Interviewer: The binder covers a largely helical, hydrophobic surface on a bacterial thiamine pyrophosphate-binding protein, along with neighboring loops.

The target sequence is: MIQRSDLLRAVREATSSEIVVSVMSAVKGWDRLPEHFFWCTAMGYGSSVGLGLALAQPDRKVIVLDGDGSLLMNLGSLVTIAGVAPPNLIHVVLENGLYELPGAVELPGEGRFSLSAFARAAGWTRVWQARELGEFESRLAAALNEPGPVFLSAEVAPGSGEGLPKMTLVGMTRELTRALEPE

The 63-residue minibinder starts as: DKESEEKFKKQLKRSPNDGDLEAVVIIAVKFNPRLAKVAADFFKKHGFFSKRVYYFVIDFLNR

This is the structural model for those sequences.
Amino acid sequence: MIQRSDLLRAVREATSSEIVVSVMSAVKGWDRLPEHFFWCTAMGYGSSVGLGLALAQPDRKVIVLDGDGSLLMNLGSLVTIAGVAPPNLIHVVLENGLYELPGAVELPGEGRFSLSAFARAAGWTRVWQARELGEFESRLAAALNEPGPVFLSAEVAPGSGEGLPKMTLVGMTRELTRALEPE
Amino acid sequence: DKESEEKFKKQLKRSPNDGDLEAVVIIAVKFNPRLAKVAADFFKKHGFFSKRVYYFVIDFLNR
């Protein structure tokens, strides 16, 4: 299992110009935010936000950090993304078997399904798993250097990490828009 | 770039109303304003899949 704060640190350290999206509670545990950061506060929309950003910014990798519960709410998005085949999209799912908002609630059918199997069935061809931090770091590095889309499932310990970012969503959106403008 | 523009146009051709499609288009236009004109030109020629997205695109172009 990977500690959430260690996973988030690994993502920050591996990125500079890439856009990083945290979905809902997947934002918890950042010691410092990535330079190009977006917080998606709509359950089940991480995939759509990631796809939209990937289409908008074709010269940048887009890394989505999604929860397993959030993705489960919109499995159809996996089919949509596979069909579009955005080469710059990396979809990371932090798997801990819980809906983490506002408290931890067990996922329906936990232990009877695989999100990686859903991604393969939806037409994704780059479907990887990581159970330990070094494995995650290696897979993330490969995803950053290869055409996507990449589905990367990470086994994450529950309840780890620090509080929410101290920035507002409006402020984060404006900062990202400004940072992505052509000069 | 042209390849990303064509992928975006491909999304606009999807037939059914889809909350995911609305979100994809809104985000894409917000973070690449050039796609607003691409969407508007498509809607003028082929119609639109969502009144909400149509009005968003038109409002965005009128800024």

How do they meet?

Designer: All structures and binding outcomes here are computed predictions, not assay results. Binder helix 2 lies along the target helix spanning Ser48 to Ala56, while helix 1 reaches target Pro58 and Val84.

Interviewer: What does the binder mutant K2T+V24T do?

Designer: It is predicted to stabilize the complex and becomes the current lead. Thr24 keeps valine's packing against target Leu51 and adds a hydrogen bond to the Ser48 backbone. That hydroxyl probably explains the gain, since position 2 makes no lasting contact either way.

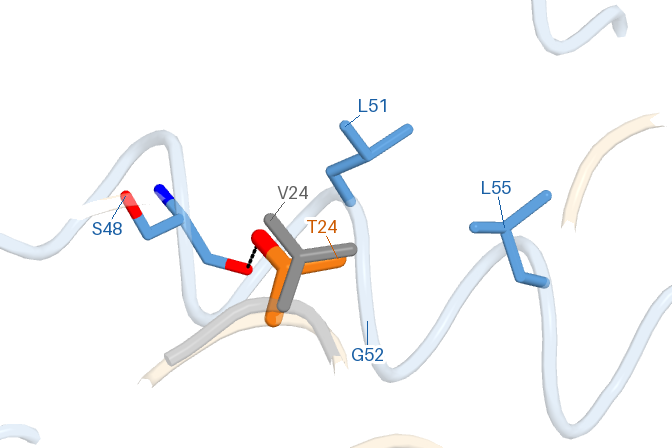
V24T beside target Ser48 and Leu51, with the old side chain gray, the new one orange and target residues blue. Throughout, dashed lines are the polar contacts of just the one model drawn; some don't hold up in repeat predictions, and the text doesn't count them.

Interviewer: And F8A+D20N+A28D+L35K?

Designer: Predicted binding diminishes sharply, and no reliable pose emerges. Ala28 sits against target Gly52, where a larger, charged aspartate may fit poorly, though any of these edits could contribute.

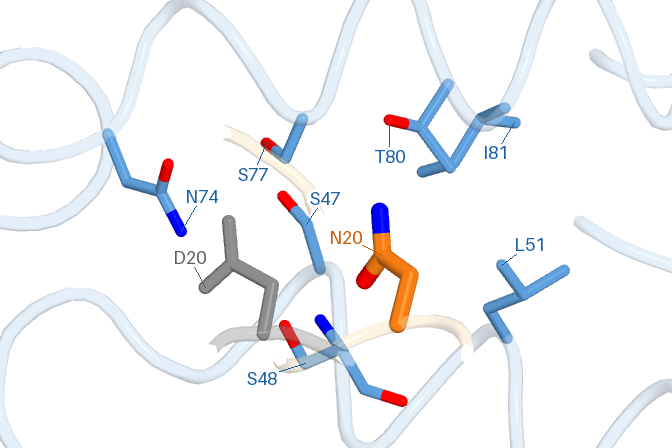
D20N, overlaid on the earlier pose, near target Ser48 and Asn74.

Interviewer: What about K7M+N32V?

Designer: It is predicted to destabilize the complex severely, leaving the binder's placement uncertain. Lys7 hydrogen-bonds to the target backbone at Val84 and Ala85, and Asn32 does so at Ala56. Neither hydrophobic replacement can donate such bonds.

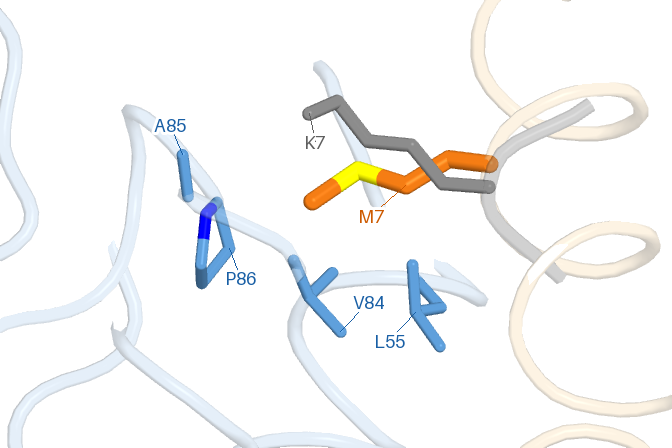
K7M, overlaid on the earlier pose, near target Val84 and Ala85.

Interviewer: How does D20L+L35V fare?

Designer: Binding is predicted to diminish greatly, again without a dependable pose. Leucine cannot reproduce Asp20's hydrogen bonds to target Ser48 and Asn74. Leu35, in binder helix 3, only grazes the target but might support the fold.

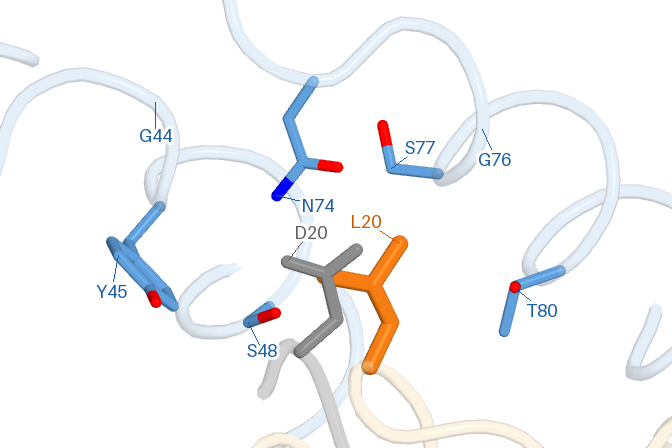
D20L near target Tyr45, Ser48 and Asn74.

Interviewer: And Q11Y+D20N?

Designer: Predicted binding is essentially unchanged, so the current lead stays. Asn20 trades those hydrogen bonds for packing against target Tyr45. Tyr11 settles against target Leu51, Leu55, Thr80 and Val84, which glutamine only brushes. A gain may be offsetting a loss.

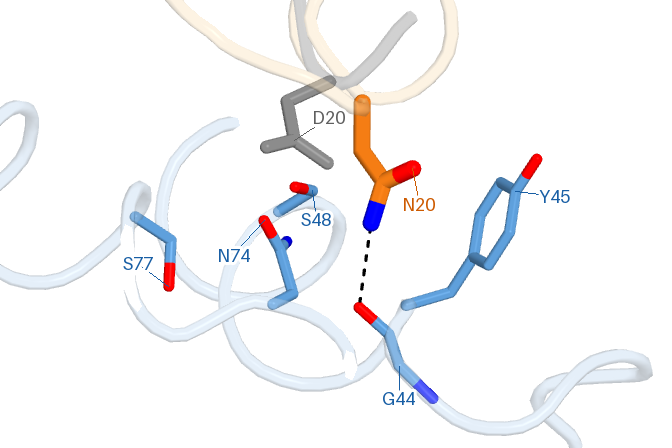
D20N beside target Tyr45, Ser48 and Asn74.

Interviewer: What happens with K7H+R14H+K30R+N32D?

Designer: This mutant is predicted to destabilize the complex strongly. His7 meets target Pro87 but loses lysine's backbone bonds, His14 loses the bond to target Thr80, and Asp32 loses the one to target Ala56. Position 30 stays peripheral. The missing hydrogen bonds are a plausible cause.

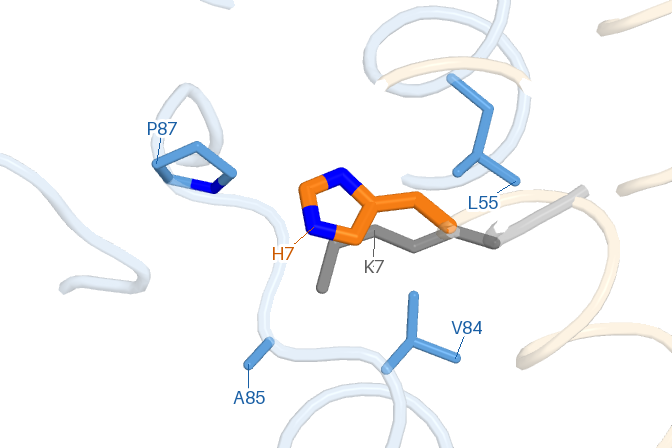
K7H near target Val84, Ala85 and Pro87.

Interviewer: What about D20E+A28D?

Designer: It is predicted to diminish binding steeply, with no trustworthy pose. Glutamate keeps Asp20's charge but may overreach target Ser48 and Asn74, while Asp28 again threatens to crowd target Gly52.

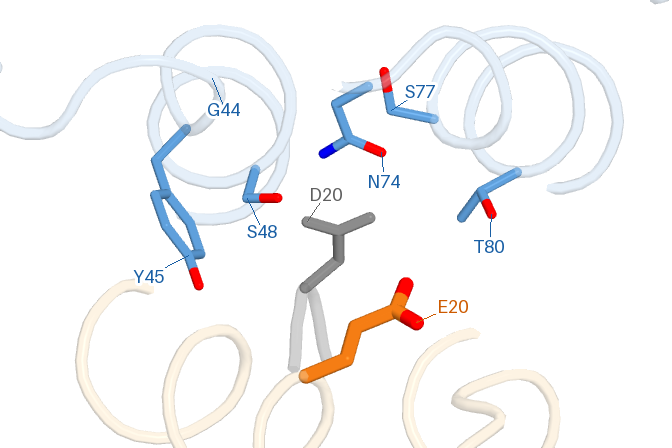
D20E, overlaid on the earlier pose, near target Ser48 and Asn74.

Interviewer: And K7R+R14L?

Designer: The pair is predicted to boost binding and is carried forward. Arg7 retains the bond to target Ala85 and reaches Pro87. Leu14 gives up the bond to target Thr80 and rests against Gly83. Binder Lys10 also bonds to that glycine's backbone, and Phe8 meets target Leu55, suggesting that helix 1 seats better.

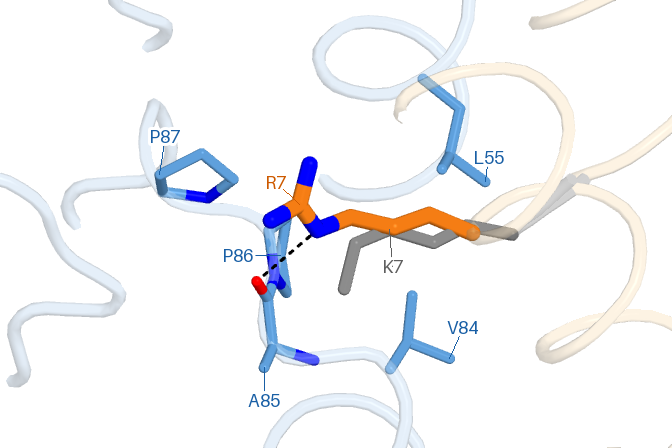
K7R beside target Val84, Ala85 and Pro87.

Interviewer: How about S15N+A23G+F31L+L35I?

Designer: The complex is predicted to be far less stable, with no clear pose. Phe31 fills a pocket of target Phe38, Leu53, Thr173, Leu176 and Thr177, which leucine may underfill. The other positions make only glancing contacts, although Gly23 could loosen binder helix 2.

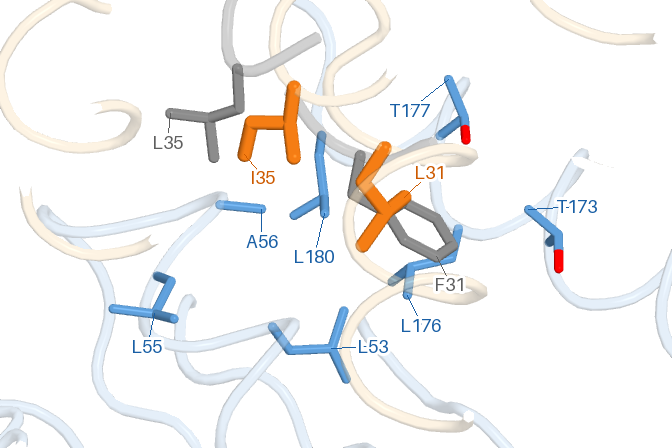
F31L+L35I near target Leu53, Leu55 and Leu176.

Interviewer: What does Q11M+P16Q do?

Designer: It is predicted to stabilize the complex, giving a new current lead. Met11 touches target Leu55 and Val84 as glutamine does, and position 16 has no persistent contact before or after. The contacts leave the gain unexplained, though methionine may suit those nonpolar neighbors better.

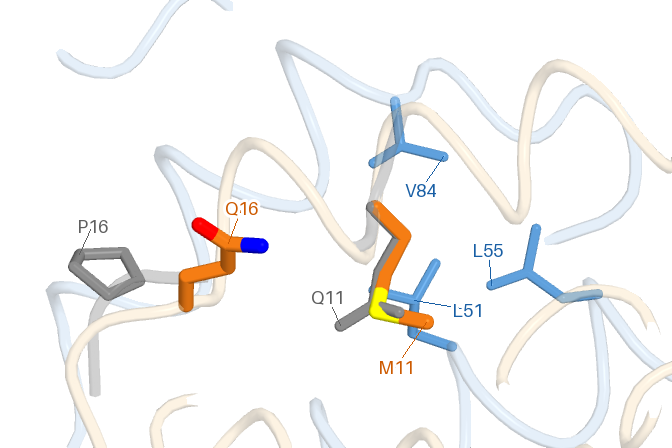
Q11M+P16Q with target Leu51, Leu55 and Val84.

Interviewer: And F8N+F31Y?

Designer: Predicted binding diminishes greatly. The pose shifts: position 8 leaves target Leu55 for Phe118, and Arg7 loses target Ala85 and Pro87. Tyr31 stays in the pocket, exchanging target Thr173 for Leu180. Either the lost ring at 8 or the added hydroxyl at 31 could be responsible.

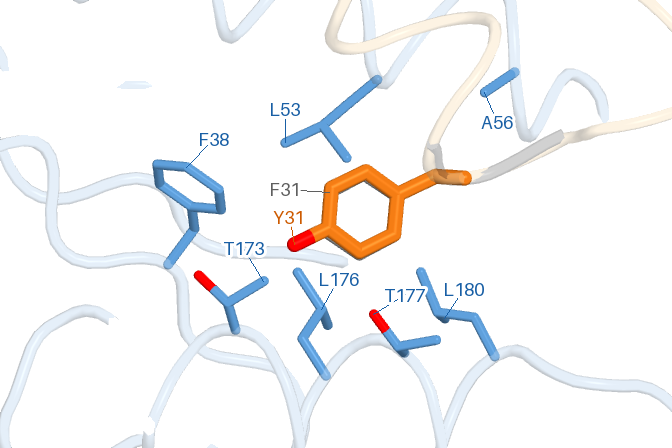
F31Y among target Phe38, Leu53, Leu176 and Leu180.

Interviewer: What about S4R+F8M?

Designer: It is predicted to destabilize the complex markedly. Arg4 lies against target Pro58 as serine does, but Met8 only skims target Leu55. Binder Leu35 picks up that contact, apparently without making up for the ring.

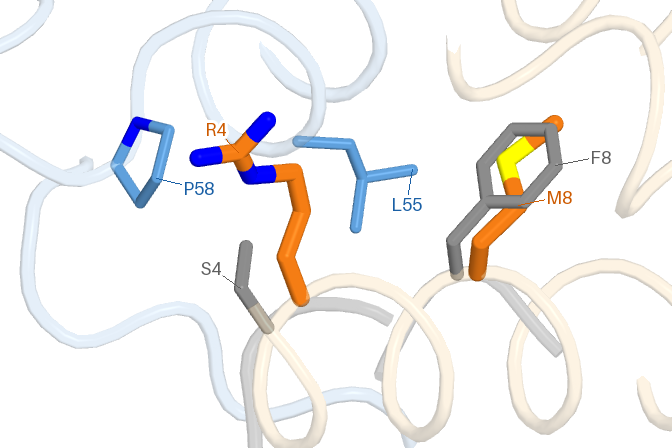
S4R+F8M beside target Leu55 and Pro58.

Interviewer: And S4M+F8V?

Designer: This pair is predicted to diminish binding, though less severely. Met4 keeps target Pro58 and Val8 keeps target Leu55, so the contacts offer no clear reason. Valine may simply bury less surface than phenylalanine.

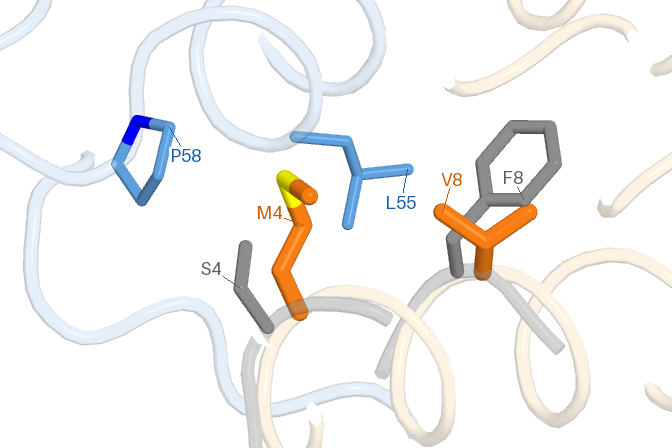
S4M+F8V beside target Leu55 and Pro58.

Interviewer: How does R7E+I27L fare?

Designer: Binding is predicted to diminish sharply. Glu7 cannot donate arginine's hydrogen bond to target Ala85 and hardly reaches that loop. Leu27 keeps target Phe38 and Gly52 but loses Val49 and Leu53, suggesting that isoleucine's branching fits better.

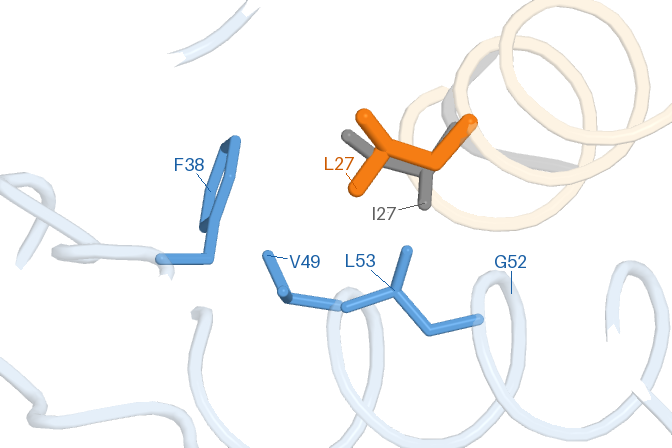
I27L with target Phe38, Val49, Gly52 and Leu53.

Interviewer: What happens with S4Q+S15A+A40L+V53L?

Designer: It is predicted to boost binding and becomes the current lead. Gln4, longer than serine, keeps target Pro58 and adds hydrogen bonds to the Leu55 and Ala56 backbone. Position 15 still just brushes target Thr80, and binder positions 40 and 53 remain off the interface. Met11, Leu14 and Gln16 gain contacts with target Leu51, Thr80 and Gly76, respectively, so Gln4 cannot take sole credit.

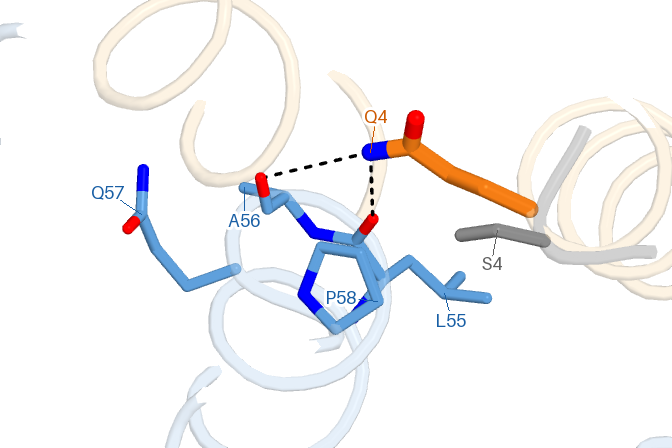
S4Q beside target Leu55, Ala56 and Pro58.

Interviewer: And A23M+Y55D?

Designer: Predicted stability stays about level, and neither edit is kept. Met23 extends alanine's contact with target Tyr45 to Ser48 and Val49, while binder position 55 stays out of contact. The extra packing brings no evident net benefit.

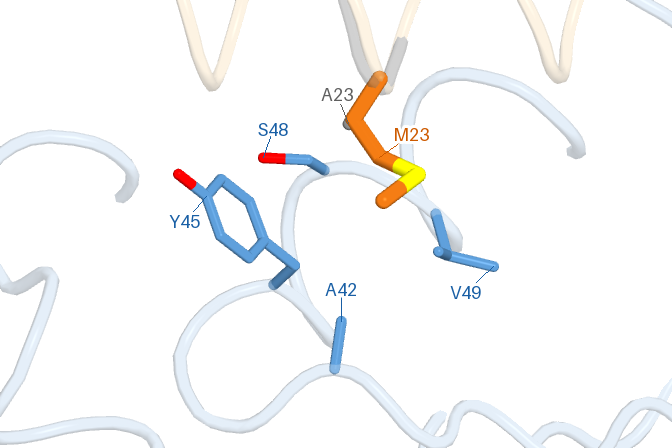
A23M near target Tyr45, Ser48 and Val49.

Interviewer: What about V25T+N32S?

Designer: It is predicted to destabilize the complex greatly. Ser32 still touches target Ala56 but loses the backbone bond, perhaps for lack of reach, and Phe8 loses target Leu55. Position 25 is outside the interface, though threonine could disturb the binder's own packing.

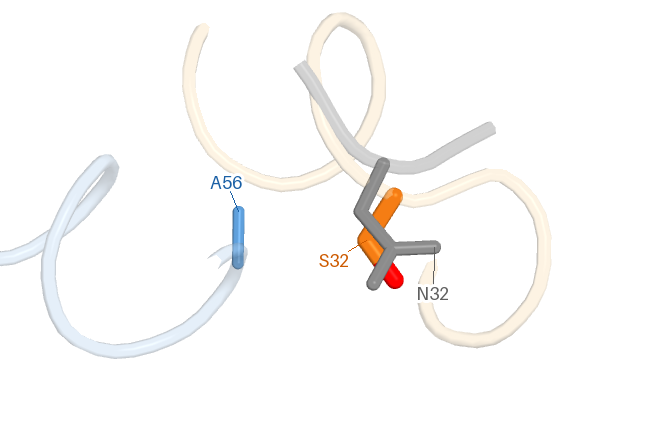
N32S beside target Ala56.

Interviewer: And Q4K+R7Y+L14Y+G19V?

Designer: This mutant is predicted to diminish binding substantially. Lys4 gains a salt bridge to target Asp59, Tyr7 spreads over target Val84 to Pro87, and Tyr14 covers target Gly83 and Val84. Yet these positions all lose their hydrogen bonds to the target's Leu55, Ala56, Ala85 or Thr80, which may outweigh the gains. Val19 loses glycine's faint contact with target Tyr45.

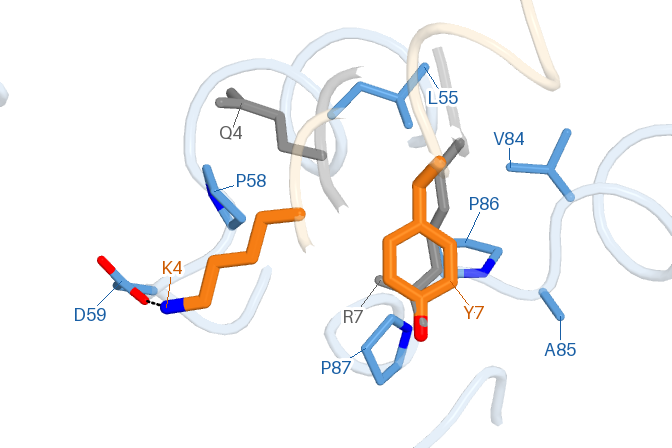
R7Y+Q4K near target Pro58, Asp59, Ala85 and Pro87.

Interviewer: Which design is best overall?

Designer: The one carrying K2T+S4Q+K7R+Q11M+R14L+S15A+P16Q+V24T+A40L+V53L. It is predicted to bind far better than the start, with a confidently modelled interface.

Its sequence is: DTEQEERFKKMLKLAQNDGDLEATVIIAVKFNPRLAKVALDFFKKHGFFSKRLYYFVIDFLNR

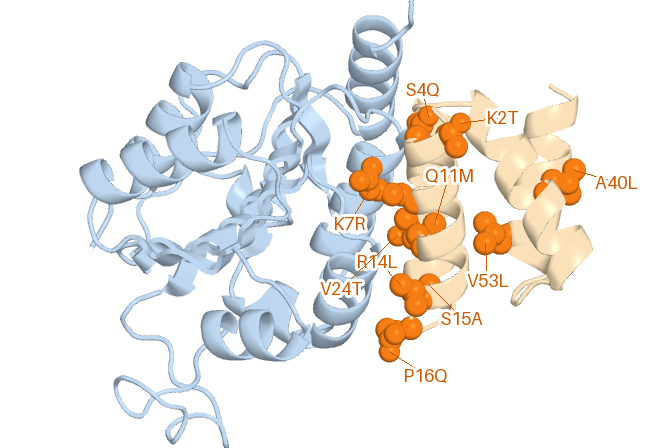
The final complex, with the target pale blue, the binder pale orange and side chains that differ from the start as orange spheres.

Interviewer: What does this target want from a binder?

Designer: The predictions favor hydrophobic packing ringed by hydrogen bonds, although every mutant combines edits, so individual roles are inferred. On binder helix 2, they favor Phe31 in the pocket, Ile27 beside it, a small Ala28 over target Gly52, and Thr24 and Asp20 bonding to target Ser48. Asn20 is tolerated alongside Tyr11. On helix 1, they favor aromatic Phe8 and nonpolar Met11 against target Leu55, with Leu14 by target Gly83. Around the rim, Gln4, Arg7, Lys10 and Asn32 offer donors to the target's backbone. The predictions disfavor trading those donors for bulk or a salt bridge, shrinking Phe8, reshaping positions 27 and 31, or placing an acid at 28.